Side-chain replacements in a minibinder against a Marinobacter thioesterase

The target is a thioesterase from an unclassified Marinobacter, possibly a single domain of the protein.

Target sequence: MNKIIGLSIPFAPRNNFSVEEVRPGYVRAKIRLKGNKNHFGSLYAGAYFLVAEIPGGVLTLFDLGPSYTPILKEMTLQFLQPANSDVTVEFTLDPETVAAILADADETGRAKFSLEGKLVDEEGNHVATSIAHYRVRKKGFKAEA

Starting binder sequence: HNSAGGFYISDDQLEGQLQAAEVFIKNYEEFSREEFEKLERNLEELRELLKENGYSEEYIRMVEALLAQLRAVIAAMQ

Co-folded model of the target and the binder:
């Protein structure tokens, strides 16, 4: 068992983003304050976007598969209070929603889904809310001459 | 060749996917053979899509390393 895990990819996270936990239909992610401060010393707005946006790709790999391309169409962020620490968010995508996405995409080449995030600092304060709207496209659908 | 009609993933989301796959594999005792076999199929498909769509060789090698780790986990589960 130990040898199975010993071969790892050295992978420096961009923007100090990390996946903390993942399983089918679930991801929890973190973005670190270090390297992402605004001039007041709080987390800059772009970091909120990254931590709320990247997990959509994670869920699509695990739950949909790479032939179903997620396209972010819109994200709304509500900034509720400054974040003065690392910020975490978690997302779920239940099996019935996954099945509906796949069925729509298989039938019409397209589907939609949304992810709602509660962004939380290290003290448990709700620092922001995110809503991301995705379009899903099935690879090769309507690929005609 | 329109990317809206084909495969595309940003570097940030791809790197997030690869990091998440590594986290999943490291926690192999938490998951079933079926869950790992599904990830294996998805990573194989991702590898081919990256090759077909001109992503860097470094990303392809990362996926291949993850597949090697994942296959070892699956084999140990018998």
């Amino acid at each position: 068992m130990n040898k199975i895990i010993g071969l790892s990819i050295p992978f420096a996270p961009r923007n100090n983003f990390s996946v903390e936990e993942v399983r089918p239909g679930y991801v929890r992610a973190k973005i670190r304050l270090k390297g992402n401060k605004n001039h007041f010393g709080s987390l800059y707005a772009g970091a909120y976007f990254l931590v709320a946006e990247i997990p959509g790709g994670v869920l699509t790999l695990f739950d949909l598969g790479p032939s179903y391309t997620p396209i972010l169409k819109e994200m709304t962020l509500q900034f509720l209070q400054p974040a003065n620490s690392d910020v975490t968010v978690e997302f779920t995508l239940d099996p019935e929603t996954v099945a509906a996405i796949l069925a729509d995409a298989d039938e019409t080449g397209r589907a939609k889904f949304s992810l709602e995030g509660k962004l939380v600092d290290e003290e448990g304060n709700h620092v922001a809310t995110s809503i991301a709207h995705y379009r899903v496209r099935k690879k090769g659908f309507k690929a005609e001459a | 060749h329109n990317s809206a009609g084909g495969f595309y993933i940003s570097d940030d989301q791809l790197e997030g996917q690869l990091q998440a796959a590594e986290v999943f594999i490291k926690n192999y005792e938490e998951f079933s053979r079926e869950e790992f076999e599904k990830l294996e199929r998805n990573l194989e498909e991702l590898r081919e899509l990256l090759k077909e769509n001109g992503y860097s060789e470094e990303y392809i090698r990362m996926v291949e390393a993850l597949l090697a780790q994942l296959r070892a986990v699956i084999a140990a589960m018998q």

None of these binders has been made or tested; every structure and binding effect is a prediction.

Round 1 puts leucine in place of Tyr59, in the binder's third helix. This is predicted to be harmless. The tyrosine only grazes target Arg14 and the leucine makes no lasting contact, so little is at stake directly. Binder Leu18 gains contact with target Phe11, but the starting design remains the running best.

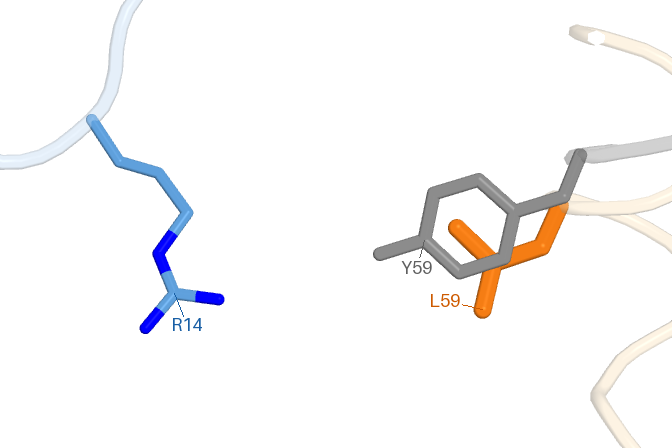
Leucine in place of Tyr59 near target Arg14, with the old side chain gray, the new one orange and target residues blue. The close-ups each come from a single predicted structure, whose polar contacts are dashed; the discussion ignores those that don't recur across predictions.

Round 2 tries valine in place of Ala20, in the first helix. The binder is far less likely to bind, by the model, and the replacement is dropped. The alanine sits among target Val19, Val22, Val58 and Phe62, whereas with valine the binder cannot be placed reliably. This hydrophobic pocket probably has room for little more than a methyl group.

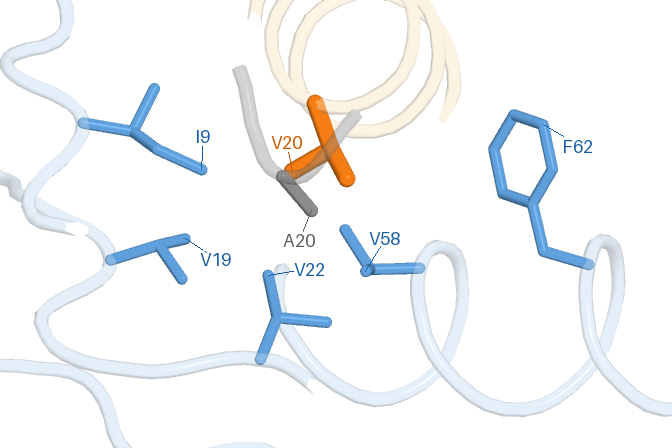
Valine in place of Ala20, with target Val19, Val22, Val58 and Phe62.

Round 3 combines tryptophan in place of Val23, tyrosine in place of Leu39 and arginine in place of Asn42. The result is expected to be a much weaker binder and is discarded. The tryptophan reaches target Glu20 and Glu21, but the tyrosine loses target Leu61, and the arginine loses target Pro66. Binder Phe24 and Glu35 also leave target Pro24. The larger side chains may shift the binder, though none can be blamed individually.

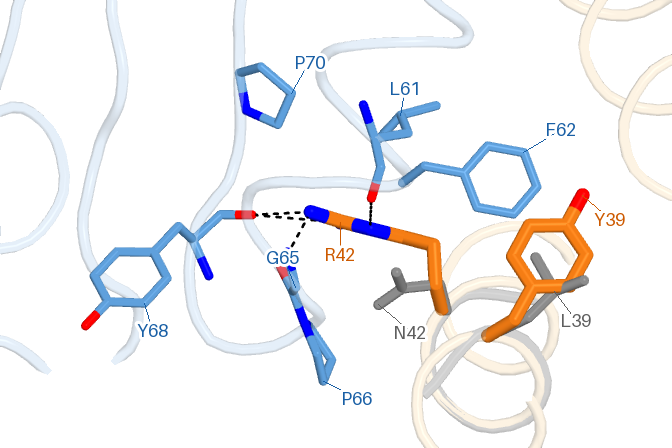
Arginine in place of Asn42 and tyrosine in place of Leu39 near target Leu61, Phe62 and Pro66, with the old binder overlaid on the new pose.

Round 4 puts asparagine in place of Ala72, in the third helix. Predicted binding is essentially unchanged, and the alanine stays. Both side chains touch target Ile4, suggesting that this spot tolerates a somewhat larger, polar group.

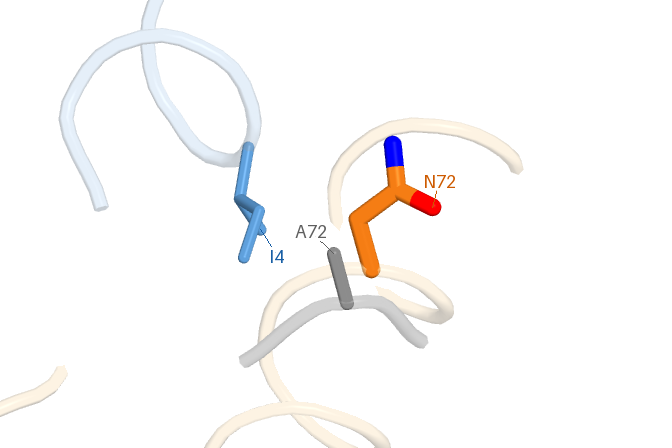
Asparagine in place of Ala72, beside target Ile4.

Round 5 brings arginine in place of Leu39, isoleucine in place of Asn42 and aspartate in place of Glu45, all in the second helix. The set is predicted to be very harmful and is not kept. The arginine loses target Leu61, the isoleucine cannot make the asparagine's hydrogen bond to that residue's backbone, and the shorter aspartate no longer bonds to target Ser67. Any of these losses could contribute.

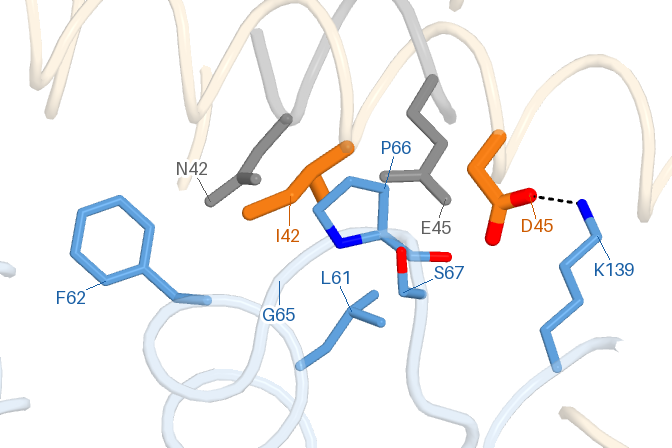
Isoleucine in place of Asn42 and aspartate in place of Glu45, with target Leu61, Pro66 and Ser67.

Round 6 tries phenylalanine in place of Tyr59. This design is more likely to bind, by the model, and becomes the running best. The phenylalanine has no lasting target contact, so the benefit is presumably indirect. Binder Asp12 gains a hydrogen bond to target Asn15, and binder Leu18 meets target Phe11. The latter also happens in round 1, so it cannot by itself explain the gain.

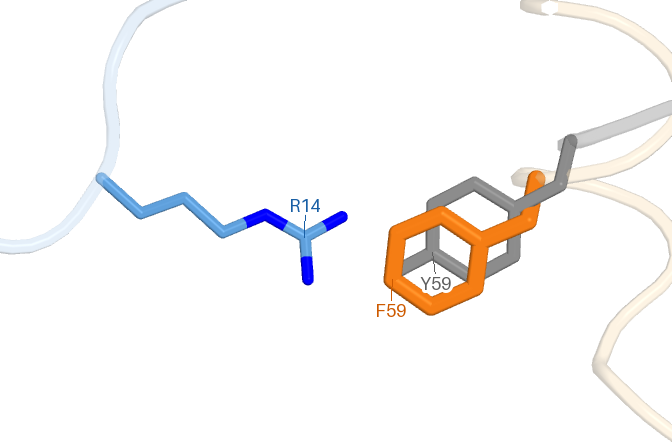
Phenylalanine in place of Tyr59, near target Arg14.

Round 7 has phenylalanine in place of Asp12, glutamate in place of Gln13 and arginine in place of Gln69. A much weaker binder is expected, and all three are dropped. The original residues hydrogen-bond to target Asn15, Glu53 and the Leu7 backbone, respectively, and those bonds all disappear. The new glutamate also brings a negative charge close to target Glu53, which plausibly adds repulsion.

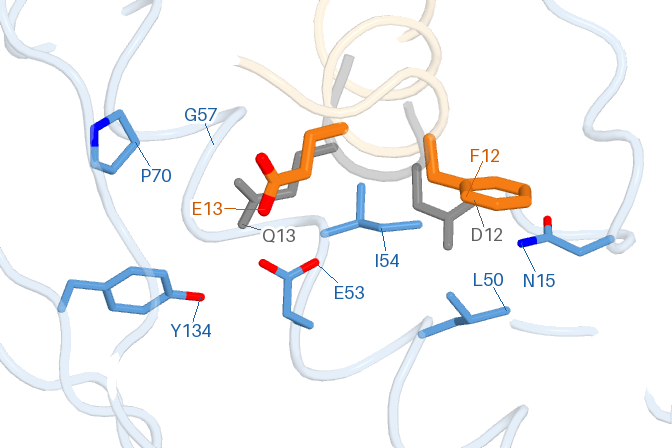
Glutamate in place of Gln13 and phenylalanine in place of Asp12, with target Asn15, Glu53 and Ile54.

Round 8 puts methionine in place of Gln17, in the first helix. The replacement is predicted to be very harmful, so the glutamine stays. Methionine still lies against target Gly57 and Leu61 but lacks the amide that bonds to the Gly57 backbone. Binder Lys26 and Tyr28 also lose target Ile5. In this sequence, the hydrogen bond may help hold the helix in position.

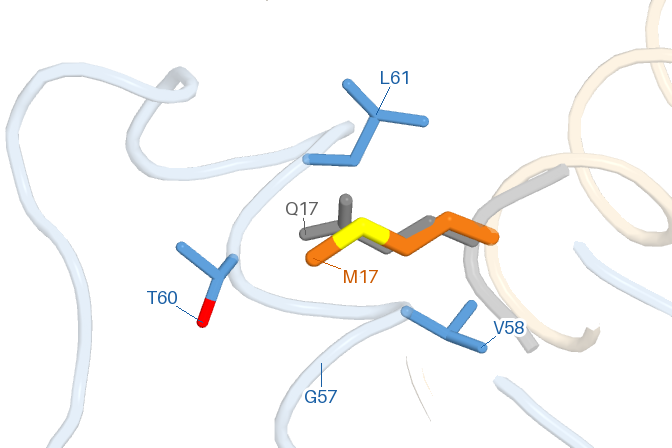
Methionine in place of Gln17, with target Gly57 and Leu61.

Round 9 tries glutamine in place of Glu29, also in the first helix. By the model, binding is about as likely as before, and the running best stands. Neither residue keeps hold of the target, which fits the charge mattering little here.

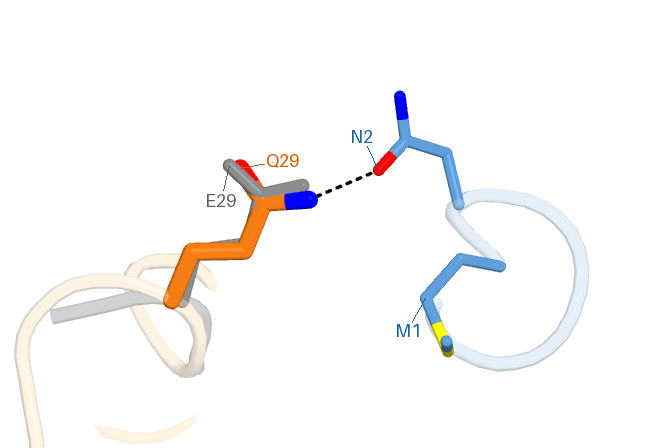
Glutamine in place of Glu29, with target Met1 and Asn2.

Round 10 combines threonine in place of Gln13, histidine in place of Phe31 and glutamine in place of Met62. This is expected to be a stronger binder and becomes the running best. The threonine gives up the hydrogen bonds to target Glu53 and rests against target Gly57, so those bonds appear dispensable. The histidine only brushes target Val22 and Arg23, while the new glutamine keeps the methionine's contact with target Phe11. Binder Asp12 trades its bond to target Asn15 for a salt bridge with target Arg14. No single replacement can be credited.

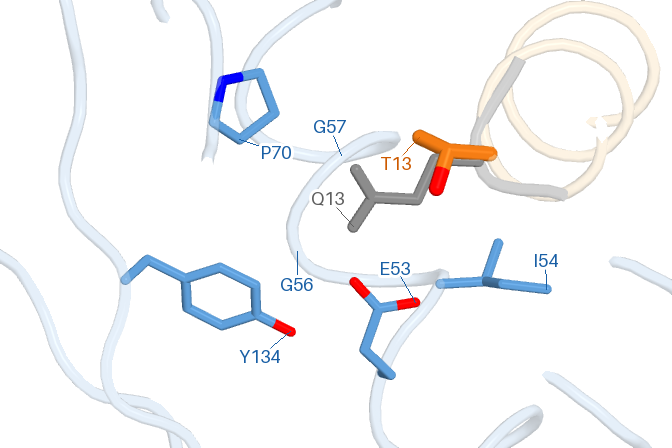
Threonine in place of Gln13, with target Glu53 and Gly57.

Round 11 brings valine in place of Ala21, alanine in place of Glu22 and lysine in place of Glu30. The set is predicted to be helpful and is carried forward as the running best. The valine settles against target Phe62, which the old alanine scarcely reaches. The new alanine meets target Ile9 and Phe11, nonpolar neighbors better suited to a methyl than a carboxylate. The lysine makes no lasting contact but removes a negative charge near target Glu21. Each is a plausible contributor.

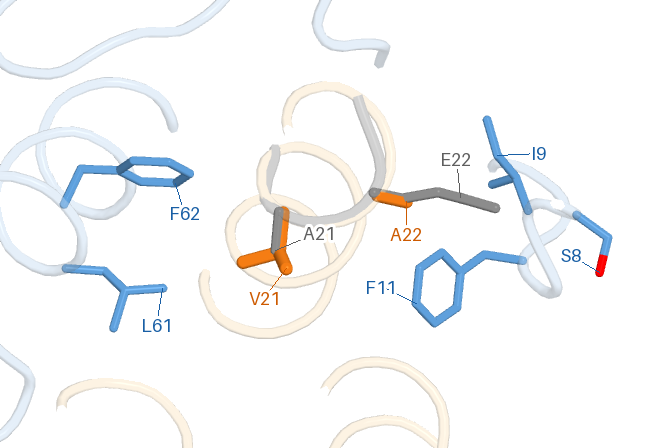
Alanine in place of Glu22 and valine in place of Ala21, with target Ile9, Phe11 and Phe62.

Round 12 puts lysine in place of Asn42. It is predicted to be harmless, without displacing the running best. The backbone hydrogen bond moves from target Leu61 to Phe62, and contact with target Pro66 survives. One donor seems able to stand in for another at the end of this target helix.

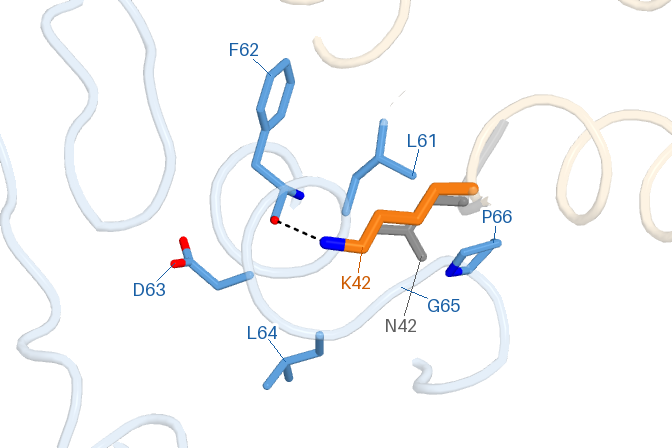
Lysine in place of Asn42, with target Leu61, Phe62 and Pro66.

Round 13 has valine in place of Ile9, methionine in place of Gln17 and lysine in place of Met77. The design is expected to bind about as well as the running best and is not adopted. Binder loop positions 9 and 77 have no lasting target contact before or after. Methionine again forfeits the bond to target Gly57, without the penalty of round 8. New hydrogen bonds from binder Thr13 to target Glu53 and from binder Glu45 to the target Ser67 backbone may compensate, so the value of Gln17 appears to depend on context.

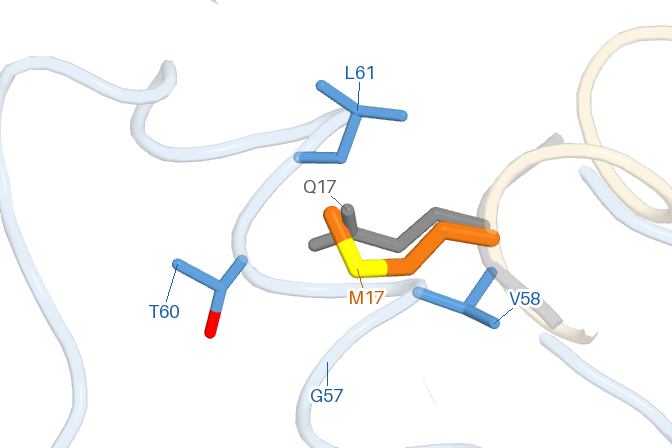
Methionine in place of Gln17, beside target Gly57 and Leu61.

Round 14 tries leucine in place of Ala20, isoleucine in place of Val21 and leucine in place of Phe24. Binding becomes far less likely, by the model, and the set is dropped. All three original residues touch target Phe62, and the altered binder finds no reliable position. Given round 2, crowding at binder position 20 is the leading suspect, although the other replacements are not tested alone.

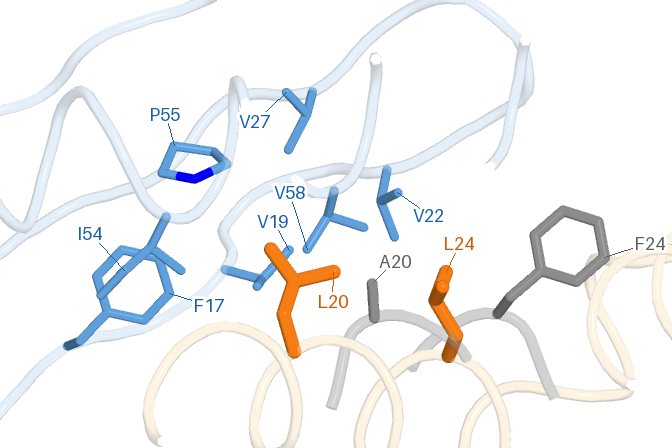
Leucine in place of both Ala20 and Phe24, with target Val19, Val22 and Val58.

Round 15 combines isoleucine in place of Val23, arginine in place of Asn42 and phenylalanine in place of Leu46. A weaker binder is expected, so the running best stands. The isoleucine loses target Val22, and binder Glu35 loses target Pro24. Yet the arginine bonds to the backbone of target Phe62 and Leu64, and the phenylalanine adds target Leu61. The contacts do not clearly explain the decline.

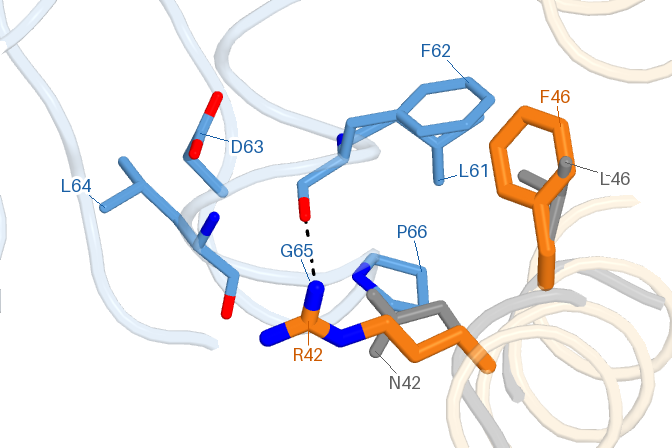
Arginine in place of Asn42 and phenylalanine in place of Leu46, with target Leu61, Phe62, Leu64 and Pro66.

Round 16 brings alanine in place of Val21, lysine in place of Tyr28 and histidine in place of Leu49. These are predicted to be very harmful together and are discarded. The alanine falls short of target Phe62, the lysine abandons target Ile4 and Leu7, and the histidine loses target Pro66 and only skims target Lys139. Hydrophobic contact thins at separate sites, which probably outweighs a new salt bridge from binder Glu52 to target Lys139.

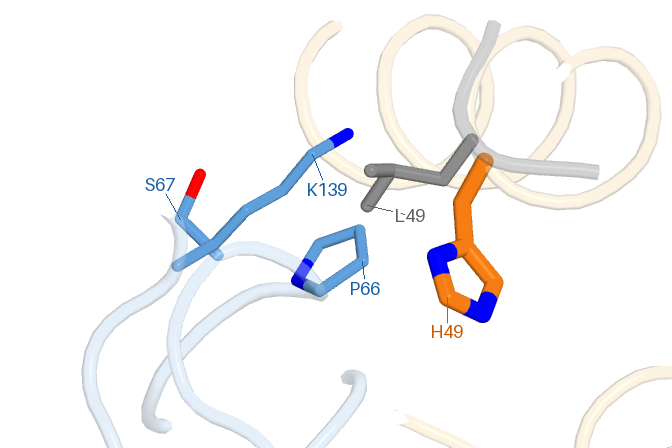
Histidine in place of Leu49, with target Pro66 and Lys139.

Round 17 puts valine in place of Glu35, in the second helix. The design is less likely to bind, by the model, and the glutamate stays. Both residues touch target Pro24, though binder Val23 now loses target Val19. Valine's poorer fit to helices might contribute, but the cause is uncertain.

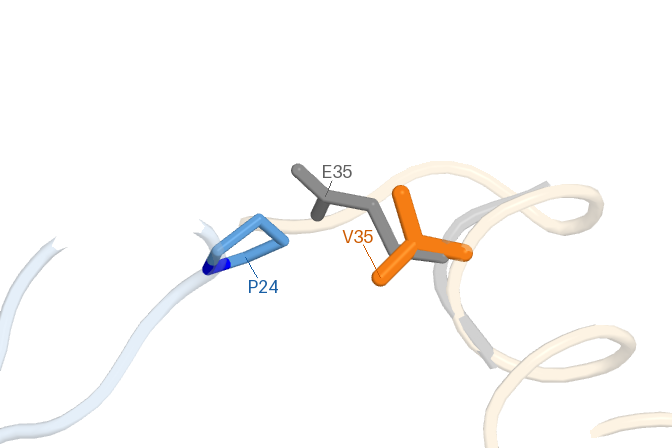
Valine in place of Glu35, beside target Pro24.

The best design overall comes from round 11 and is expected to be a much stronger binder than the starting one. It carries Phe59 from round 6, Thr13, His31 and Gln62 from round 10, and Val21, Ala22 and Lys30 from round 11.

Final binder sequence: HNSAGGFYISDDTLEGQLQAVAVFIKNYEKHSREEFEKLERNLEELRELLKENGYSEEFIRQVEALLAQLRAVIAAMQ

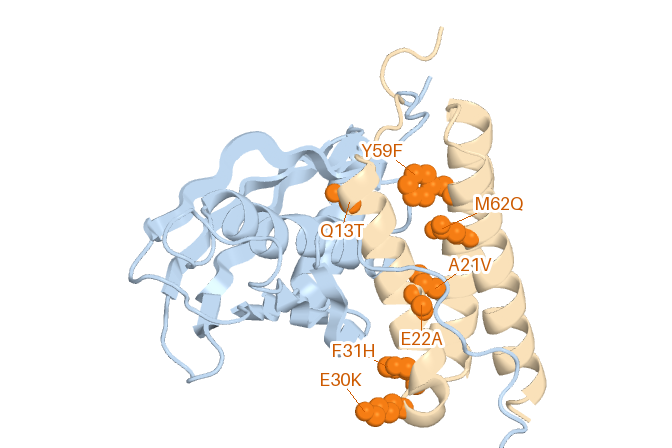
The whole final complex, with the target pale blue, the binder pale orange and side chains that differ from the start as orange spheres.

The predictions favor a first helix fitted closely to the target's hydrophobic surface. Binder position 20 wants alanine, in the pocket of target Val19, Val22, Val58 and Phe62. Around it, the favored design has binder Val21 and Phe24 against target Phe62, Ala22 against target Ile9 and Phe11, and Tyr28 against target Ile4 and Leu7. Glutamine is the safer choice at binder position 17, where it bonds to the target Gly57 backbone. Away from direct contact, position 59 does best with phenylalanine.

In the second helix, the predictions favor leucines at binder positions 39, 46 and 49 to cover target Phe62 and Pro66, a donor such as asparagine or lysine at 42, and glutamates at 35 and 45. The clearest things to avoid are a larger side chain at position 20 and valine at 35. On evidence from combined replacements, they also disfavor negative charge near target Glu21 or Glu53, extra bulk at binder position 23, and polar or charged substitutes for the binder's hydrophobic residues at 28, 39 and 49.